# Mutational analysis of an antibody Fv against a plant serine/threonine-protein phosphatase

The target was a serine/threonine-protein phosphatase sequence from Mesangiospermae: MKKIFGAKKSKDAIQDATSQINKRGESVDEKIKAMDEELERYKEQIRKARPGPSQEAIKARALRLLKHRRLYEEQRNMLKDAKQAMSAMKAANKEMSSRG

The starting Fv, numbered sequentially along each chain, was: VH: QVQLLESGGKLVKPGGSLRLSCAASGFTFSKHDMIWIRQAPGKGLEWISYILRDGWIMIYADSLMGRFTISRDNAKNSLYLQMNSLRTEDTAVYYCARGQEVKVSFLILEEITDHWGQGTLVTVSS VL: DIVMTQSPLSLPVTPGEPASISCRSSQSLLDDDGINLLEWYLQKPGQSPQLLIYLASNRASGVPDRFSGSGSGTDFTLKISRVEAEDAGVYYCMQTLHFPYTFGGGTKVEIK

All structures and effects on binding were predicted computationally rather than measured.

## 1. VH Ile59 to Thr

VH Ile59, in CDR-H2, packed against Lys59 and Leu63 of the target. Swapped into the starting sequence, Thr did not appreciably alter predicted binding, and the parent was retained. The smaller, more polar side chain only grazed target Glu56 and Lys59, and a salt bridge from VH Asp33 to target Arg70 also disappeared. The packing of VH Ile59 therefore seemed dispensable.

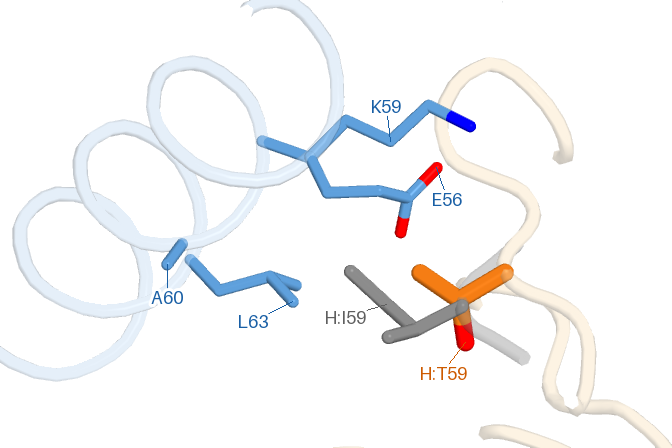
VH Ile59 to Thr near target Glu56, Lys59, Ala60 and Leu63, with the old side chain in gray, the new one in orange and target residues in blue. Throughout, dashed lines are the polar contacts of just the one model drawn; the description keeps to bonds found in a majority of the models.

## 2. VH Ile108 to Val

VH Ile108, in CDR-H3, made only glancing contact with target Leu71. Once Val was introduced, the modelled interaction persisted essentially unaltered, and the mutation was not kept. Val brushed the same leucine, suggesting that the missing methyl group had contributed little.

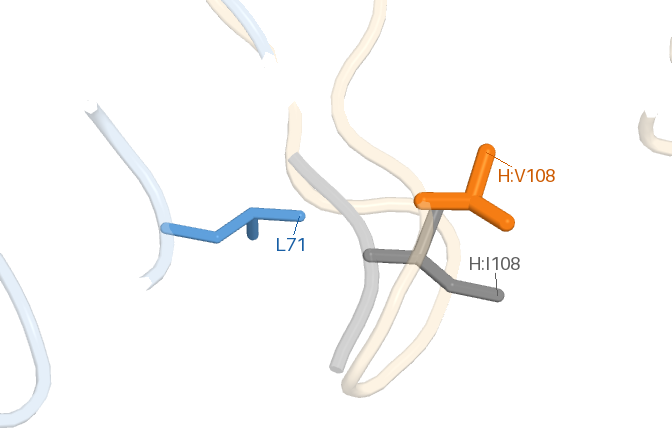
VH Ile108 to Val beside target Leu71.

## 3. VH Leu52 to Ile

VH Leu52, in CDR-H2, rested on target Leu63 and Leu66 and was replaced by its isomer, Ile. This mutation was expected to make binding stronger, and the design became the parent sequence. Ile52 packed against Leu66 alone, while VH Trp56 lost its own contact with that residue. These losses did not explain the gain, although branching closer to the backbone may have suited the shape of the loop.

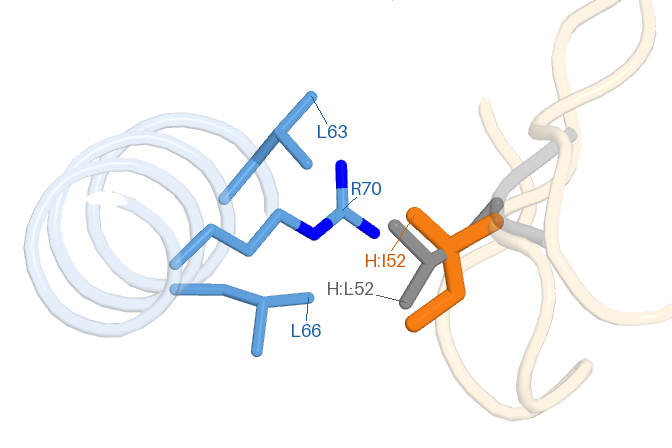
VH Leu52 to Ile with target Leu63, Leu66 and Arg70.

## 4. VH Arg53 to His

VH Arg53, in CDR-H2, lay against target Arg70 despite their like charges. In the prediction, His at this position greatly weakened binding, and it was discarded. His53 formed a hydrogen bond to Arg70, but VH Glu111 switched its salt bridge from target Lys67 to Arg70, and VH Tyr50 lost its hydrogen bond to Lys67. Disturbance around Lys67 may have outweighed any relief of charge repulsion.

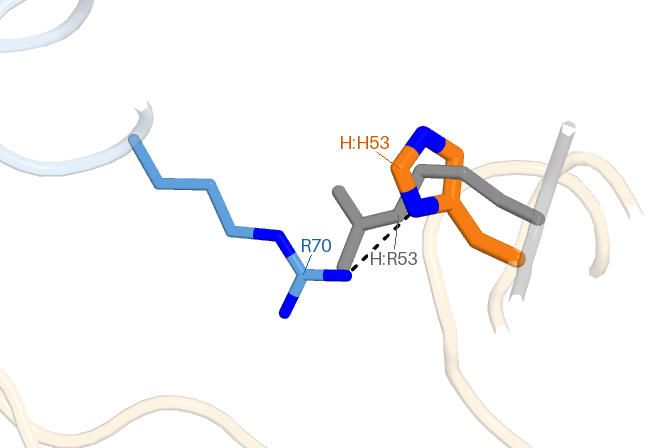
VH Arg53 to His beside target Arg70.

## 5. VH Ile108 to Val with Ile52 present

VH Ile108, still only skimming target Leu71, was again shortened to Val. Swapped into the new parent sequence, the change had no clear effect on computed binding and was not adopted. The contact remained marginal, as in design 2, consistent with a position at the edge of the interface.

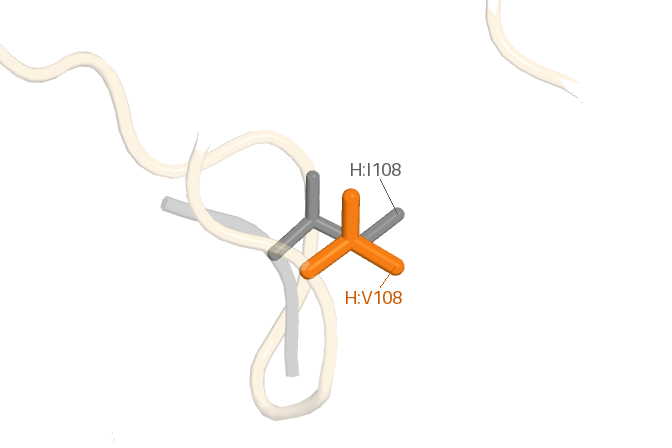
VH Ile108 to Val, with no target residue close enough to be drawn.

## 6. VH Met58 to Lys

VH Met58, in CDR-H2, made a backbone hydrogen bond to target Lys59. Once Lys was introduced, the predicted interaction remained much the same, and the parent sequence stood. The bond survived, presumably because a main-chain contact depends little on the attached side chain.

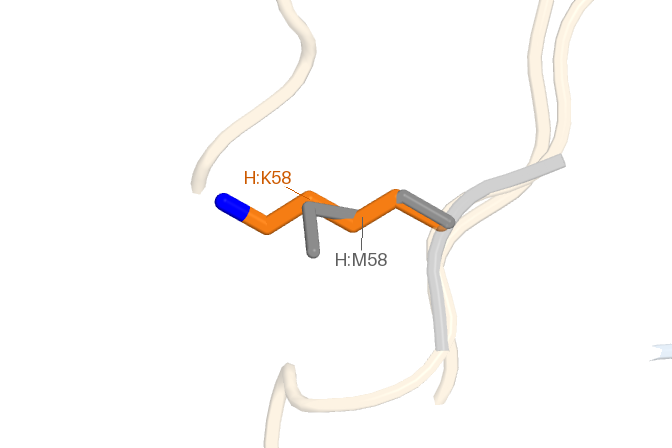
VH Met58 to Lys, with no target residue near enough to be shown.

## 7. VH Ile57 to Leu

VH Ile57, in CDR-H2, packed against target Lys59, Ala62 and Leu63. Mutation to Leu was expected to make binding neither stronger nor weaker, and it was not carried forward. Leu covered the same residues, as suited an aliphatic side chain of equal size. Elsewhere, VH Ile59 gained contact with target Leu63, and VH Tyr60 formed a backbone hydrogen bond to target Glu56. VH Trp56 left target Ile46 and VH Glu101 lost its salt bridge to target Arg70, so gains and losses may have balanced.

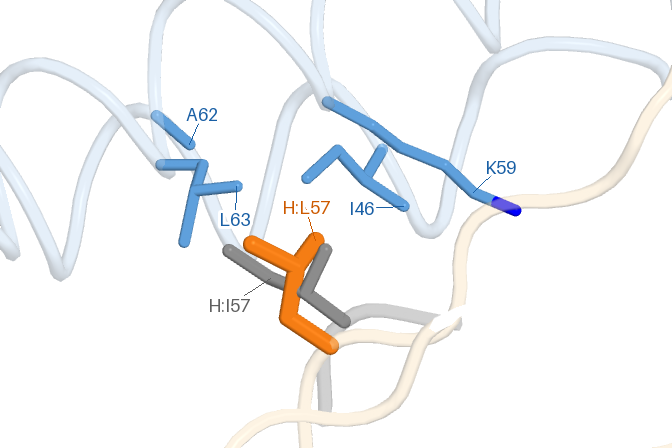
VH Ile57 to Leu with target Ile46, Lys59, Ala62 and Leu63.

## 8. VH Asp33 to Glu

VH Asp33, in CDR-H1, formed a salt bridge with target Arg70. Glu at this position left modelled binding about as it was, and Asp was retained. The longer side chain made the same bridge, suggesting that either carboxylate could reach the flexible arginine.

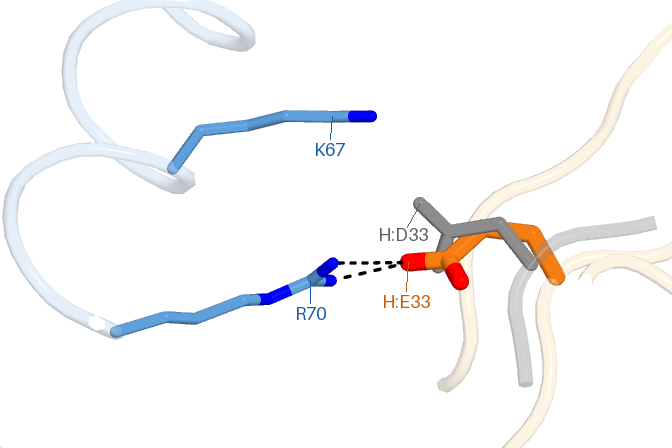
VH Asp33 to Glu near target Lys67 and Arg70.

## 9. VH Asp33 to Glu and Trp56 to Gln

VH Asp33, paired with target Arg70, was changed to Glu, while VH Trp56, which spread from CDR-H2 across target Leu39, Lys43, Ile46 and Ala62, became Gln. Swapped into the parent sequence, these changes severely impaired predicted binding and were dropped.

Glu33 kept its salt bridge, but Gln56 offered only a hydrogen bond to Lys43. VH Tyr50 lost its bond to target Lys67, and VH Ile57 left target Leu63. New contacts from VH Tyr60 to target Glu56 and from VH Glu111 to Lys67 did not compensate. Since Glu33 alone had been neutral, the likely cause was removal of the broad indole ring from a largely hydrophobic surface.

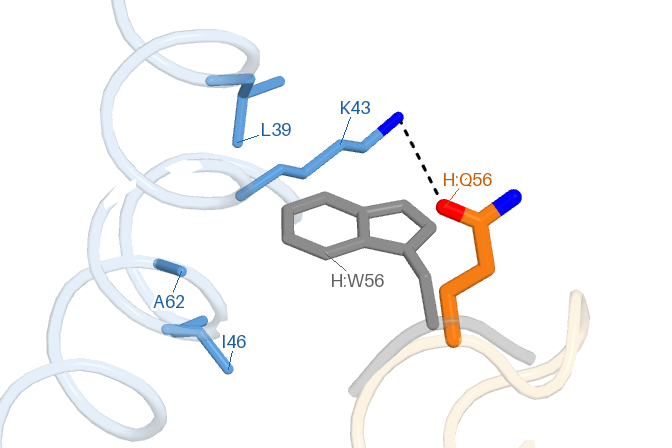
VH Trp56 to Gln with target Leu39, Lys43, Ile46 and Ala62.

## 10. VH Ile52 to Tyr and Arg53 to Asp

VH Ile52, which touched target Leu66, became Tyr, and VH Arg53, which lay against target Arg70, became Asp. Once both were introduced, the computed interaction weakened, and neither was kept.

Tyr52 packed on target Leu63, Leu66 and Arg70 and hydrogen-bonded to the arginine, with which Asp53 formed a salt bridge. VH Trp56 exchanged target Ile46 for Leu66, and VH Tyr60 bonded through its backbone to target Glu56. These seemingly favorable contacts did not account for the decline. The bulky Tyr may have displaced Trp56, but this design could not separate the two mutations.

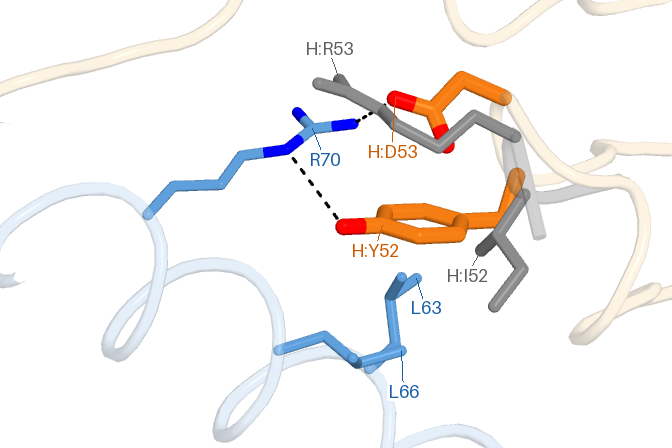
VH Ile52 to Tyr and Arg53 to Asp with target Leu63, Leu66 and Arg70.

## 11. VH Glu101 to Asp and Glu111 to Thr

In CDR-H3, VH Glu101 and Glu111 formed salt bridges with target Arg70 and Lys67, respectively. Mutating Glu101 to Asp and Glu111 to Thr was expected to make binding stronger, and this design became the parent sequence.

Asp101 preserved the bridge to Arg70, while Thr111 hydrogen-bonded to Lys67. VH Lys103 gained packing on target Leu71, VH Leu109 reached Lys67, and the VH Tyr60 backbone bonded to target Glu56, although VH Phe106 left target Met78. Shorter side chains may have let the loop settle closer to the helix, but neither mutation could be credited individually.

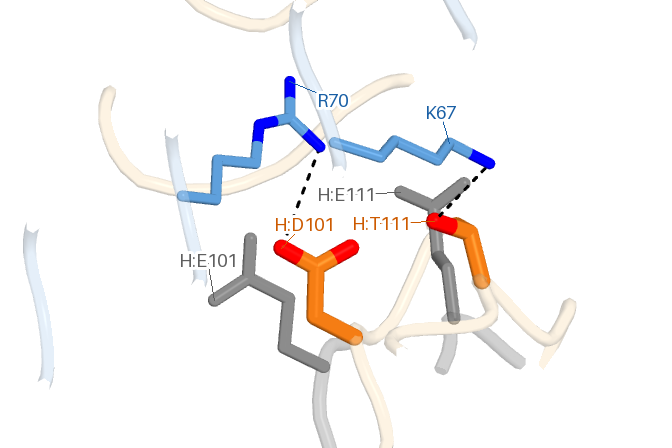
VH Glu101 to Asp and Glu111 to Thr with target Lys67 and Arg70.

## 12. VH Leu109 to Met

VH Leu109, in CDR-H3, packed against target Lys67, Arg70 and Leu71. According to the prediction, Met here left binding largely unchanged, and Leu was retained. Met109 lost Lys67 but still covered Arg70 and Leu71, suggesting that a flexible hydrophobic chain of similar size sufficed.

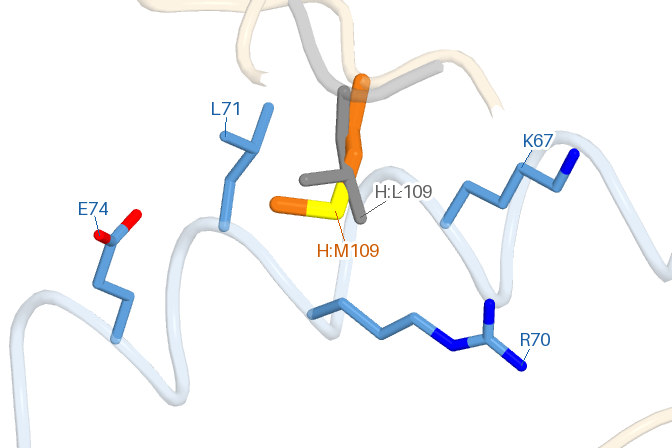
VH Leu109 to Met near target Lys67, Arg70, Leu71 and Glu74.

## 13. VH Leu109 to Phe and VL Phe99 to Thr

VH Leu109, lying on target Lys67, Arg70 and Leu71, became Phe, and VL Phe99, which packed from CDR-L3 onto target Leu63, became Thr. Swapped into the parent sequence, the pair impaired modelled binding and was set aside.

Phe109 retained Arg70 and Leu71, whereas Thr99 merely grazed target Ala60. VH Lys103 also lost both its packing on Leu71 and its salt bridge to target Glu74. Reduced hydrophobic cover of Leu63, crowding of CDR-H3 by the new ring, or both could have been responsible.

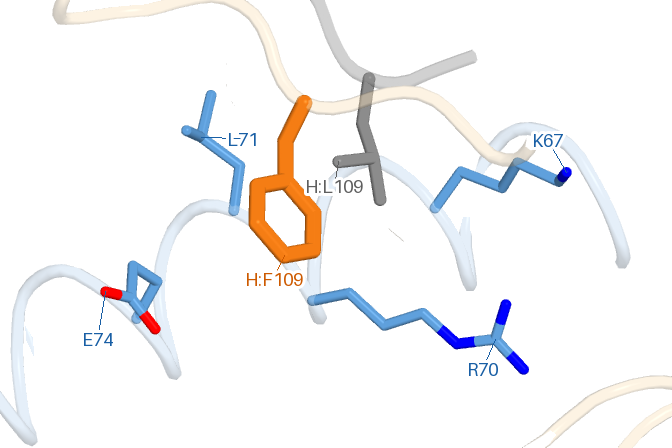
VH Leu109 to Phe near target Lys67, Arg70, Leu71 and Glu74.

## 14. VH Arg53 to Asp

VH Arg53, still against target Arg70, was mutated to Asp on its own. Once Asp was introduced, the predicted interaction persisted at about the same strength, and the parent sequence was kept. A salt bridge replaced the like-charge contact, perhaps adding little because VH Asp33 and Asp101 already engaged Arg70. Arg53 thus appeared replaceable, pointing to a problem specific to His in design 4. The result also implicated Tyr52 in design 10, although the parent sequences differed.

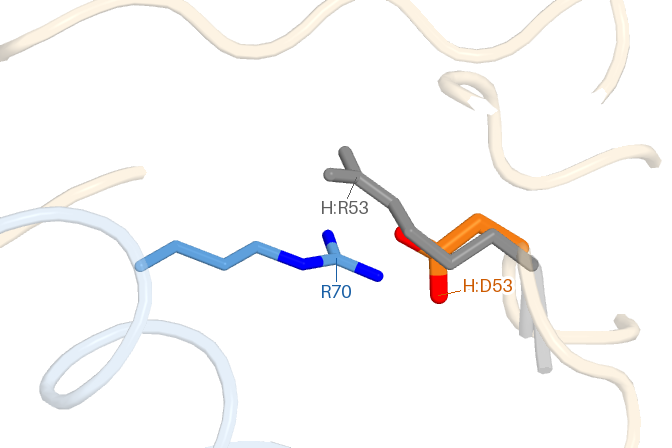
VH Arg53 to Asp beside target Arg70.

## 15. VH Ile57 to Trp

VH Ile57, seated on target Lys59, Ala62 and Leu63, was enlarged to Trp. This mutation was expected to make binding much weaker and was rejected. Trp57 packed only against Lys59, and VH Tyr60 lost its backbone bond to target Glu56. The indole was probably too large for a site that had accommodated both Ile and Leu.

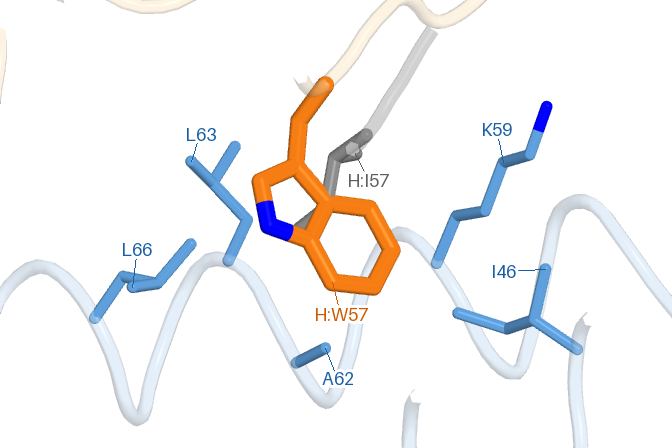
VH Ile57 to Trp with target Ile46, Lys59, Ala62, Leu63 and Leu66.

## 16. VH Lys103 to Phe

VH Lys103, in CDR-H3, packed on target Leu71 and formed a salt bridge with target Glu74. Phe at this position left computed binding roughly as it was and was not adopted. The ring packed against both residues, and VH Phe106 regained target Met78, so added nonpolar contact may have offset the lost charge pair.

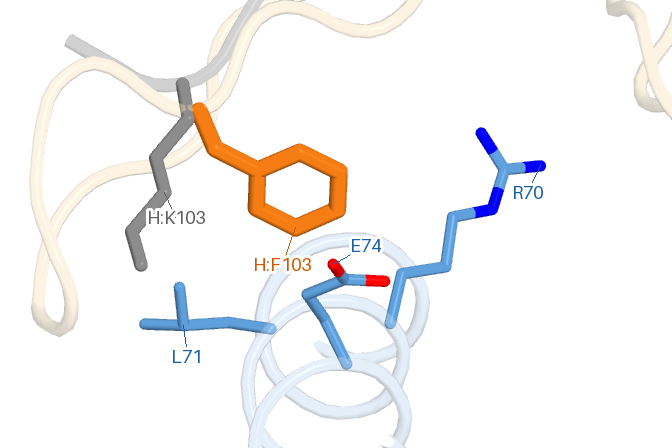
VH Lys103 to Phe near target Arg70, Leu71 and Glu74.

## The best sequence and what the target favored

Design 11 was the best overall, carrying VH Leu52 to Ile, Glu101 to Asp and Glu111 to Thr. Its predicted binding was far stronger than that of the starting Fv, although the interface was modelled with only moderate confidence.

Its sequence was: VH: QVQLLESGGKLVKPGGSLRLSCAASGFTFSKHDMIWIRQAPGKGLEWISYIIRDGWIMIYADSLMGRFTISRDNAKNSLYLQMNSLRTEDTAVYYCARGQDVKVSFLILETITDHWGQGTLVTVSS VL: DIVMTQSPLSLPVTPGEPASISCRSSQSLLDDDGINLLEWYLQKPGQSPQLLIYLASNRASGVPDRFSGSGSGTDFTLKISRVEAEDAGVYYCMQTLHFPYTFGGGTKVEIK

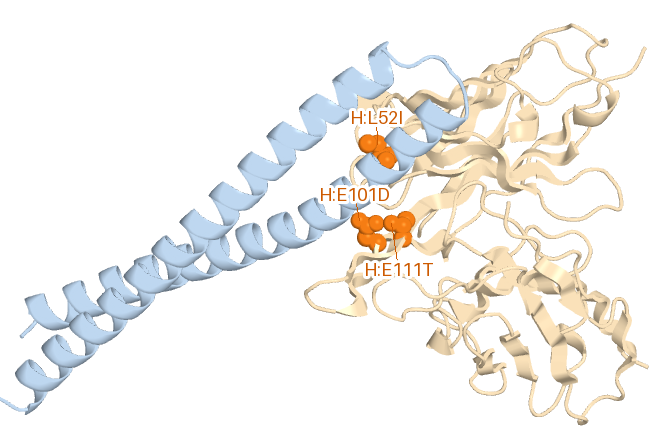
The final complex, with the target in pale blue, the binder in pale orange and side chains that differ from the start as orange spheres.

On the hydrophobic part of the target's helical surface, the predictions favored closely matched side chains in CDR-H2: a broad aromatic at VH 56 over target Leu39, Lys43 and Ile46, Ile or Leu at VH 57 against target Ala62 and Leu63, and Ile at VH 52 on target Leu66. VH Tyr50 and VL Phe99 added aromatic cover of Leu63.

Around the basic residues, the predictions favored Asp or Glu at VH 33 and the combination of VH Asp101 with Thr111, placing carboxylates at target Arg70 and a hydroxyl at target Lys67. Leu or Met at VH 109 covered target Arg70 and Leu71. VH 58, 59, 103 and 108 tolerated the substitutions tried, but a further acid facing Arg70 brought no clear gain.

The predictions argued most strongly against His at VH 53, Trp at VH 57 and, by inference, Gln at VH 56. They also disfavored VH Tyr52 with Asp53, and VH Phe109 with VL Thr99. Overall, they favored preserving the hydrophobic fit over adding polar bonds at its expense.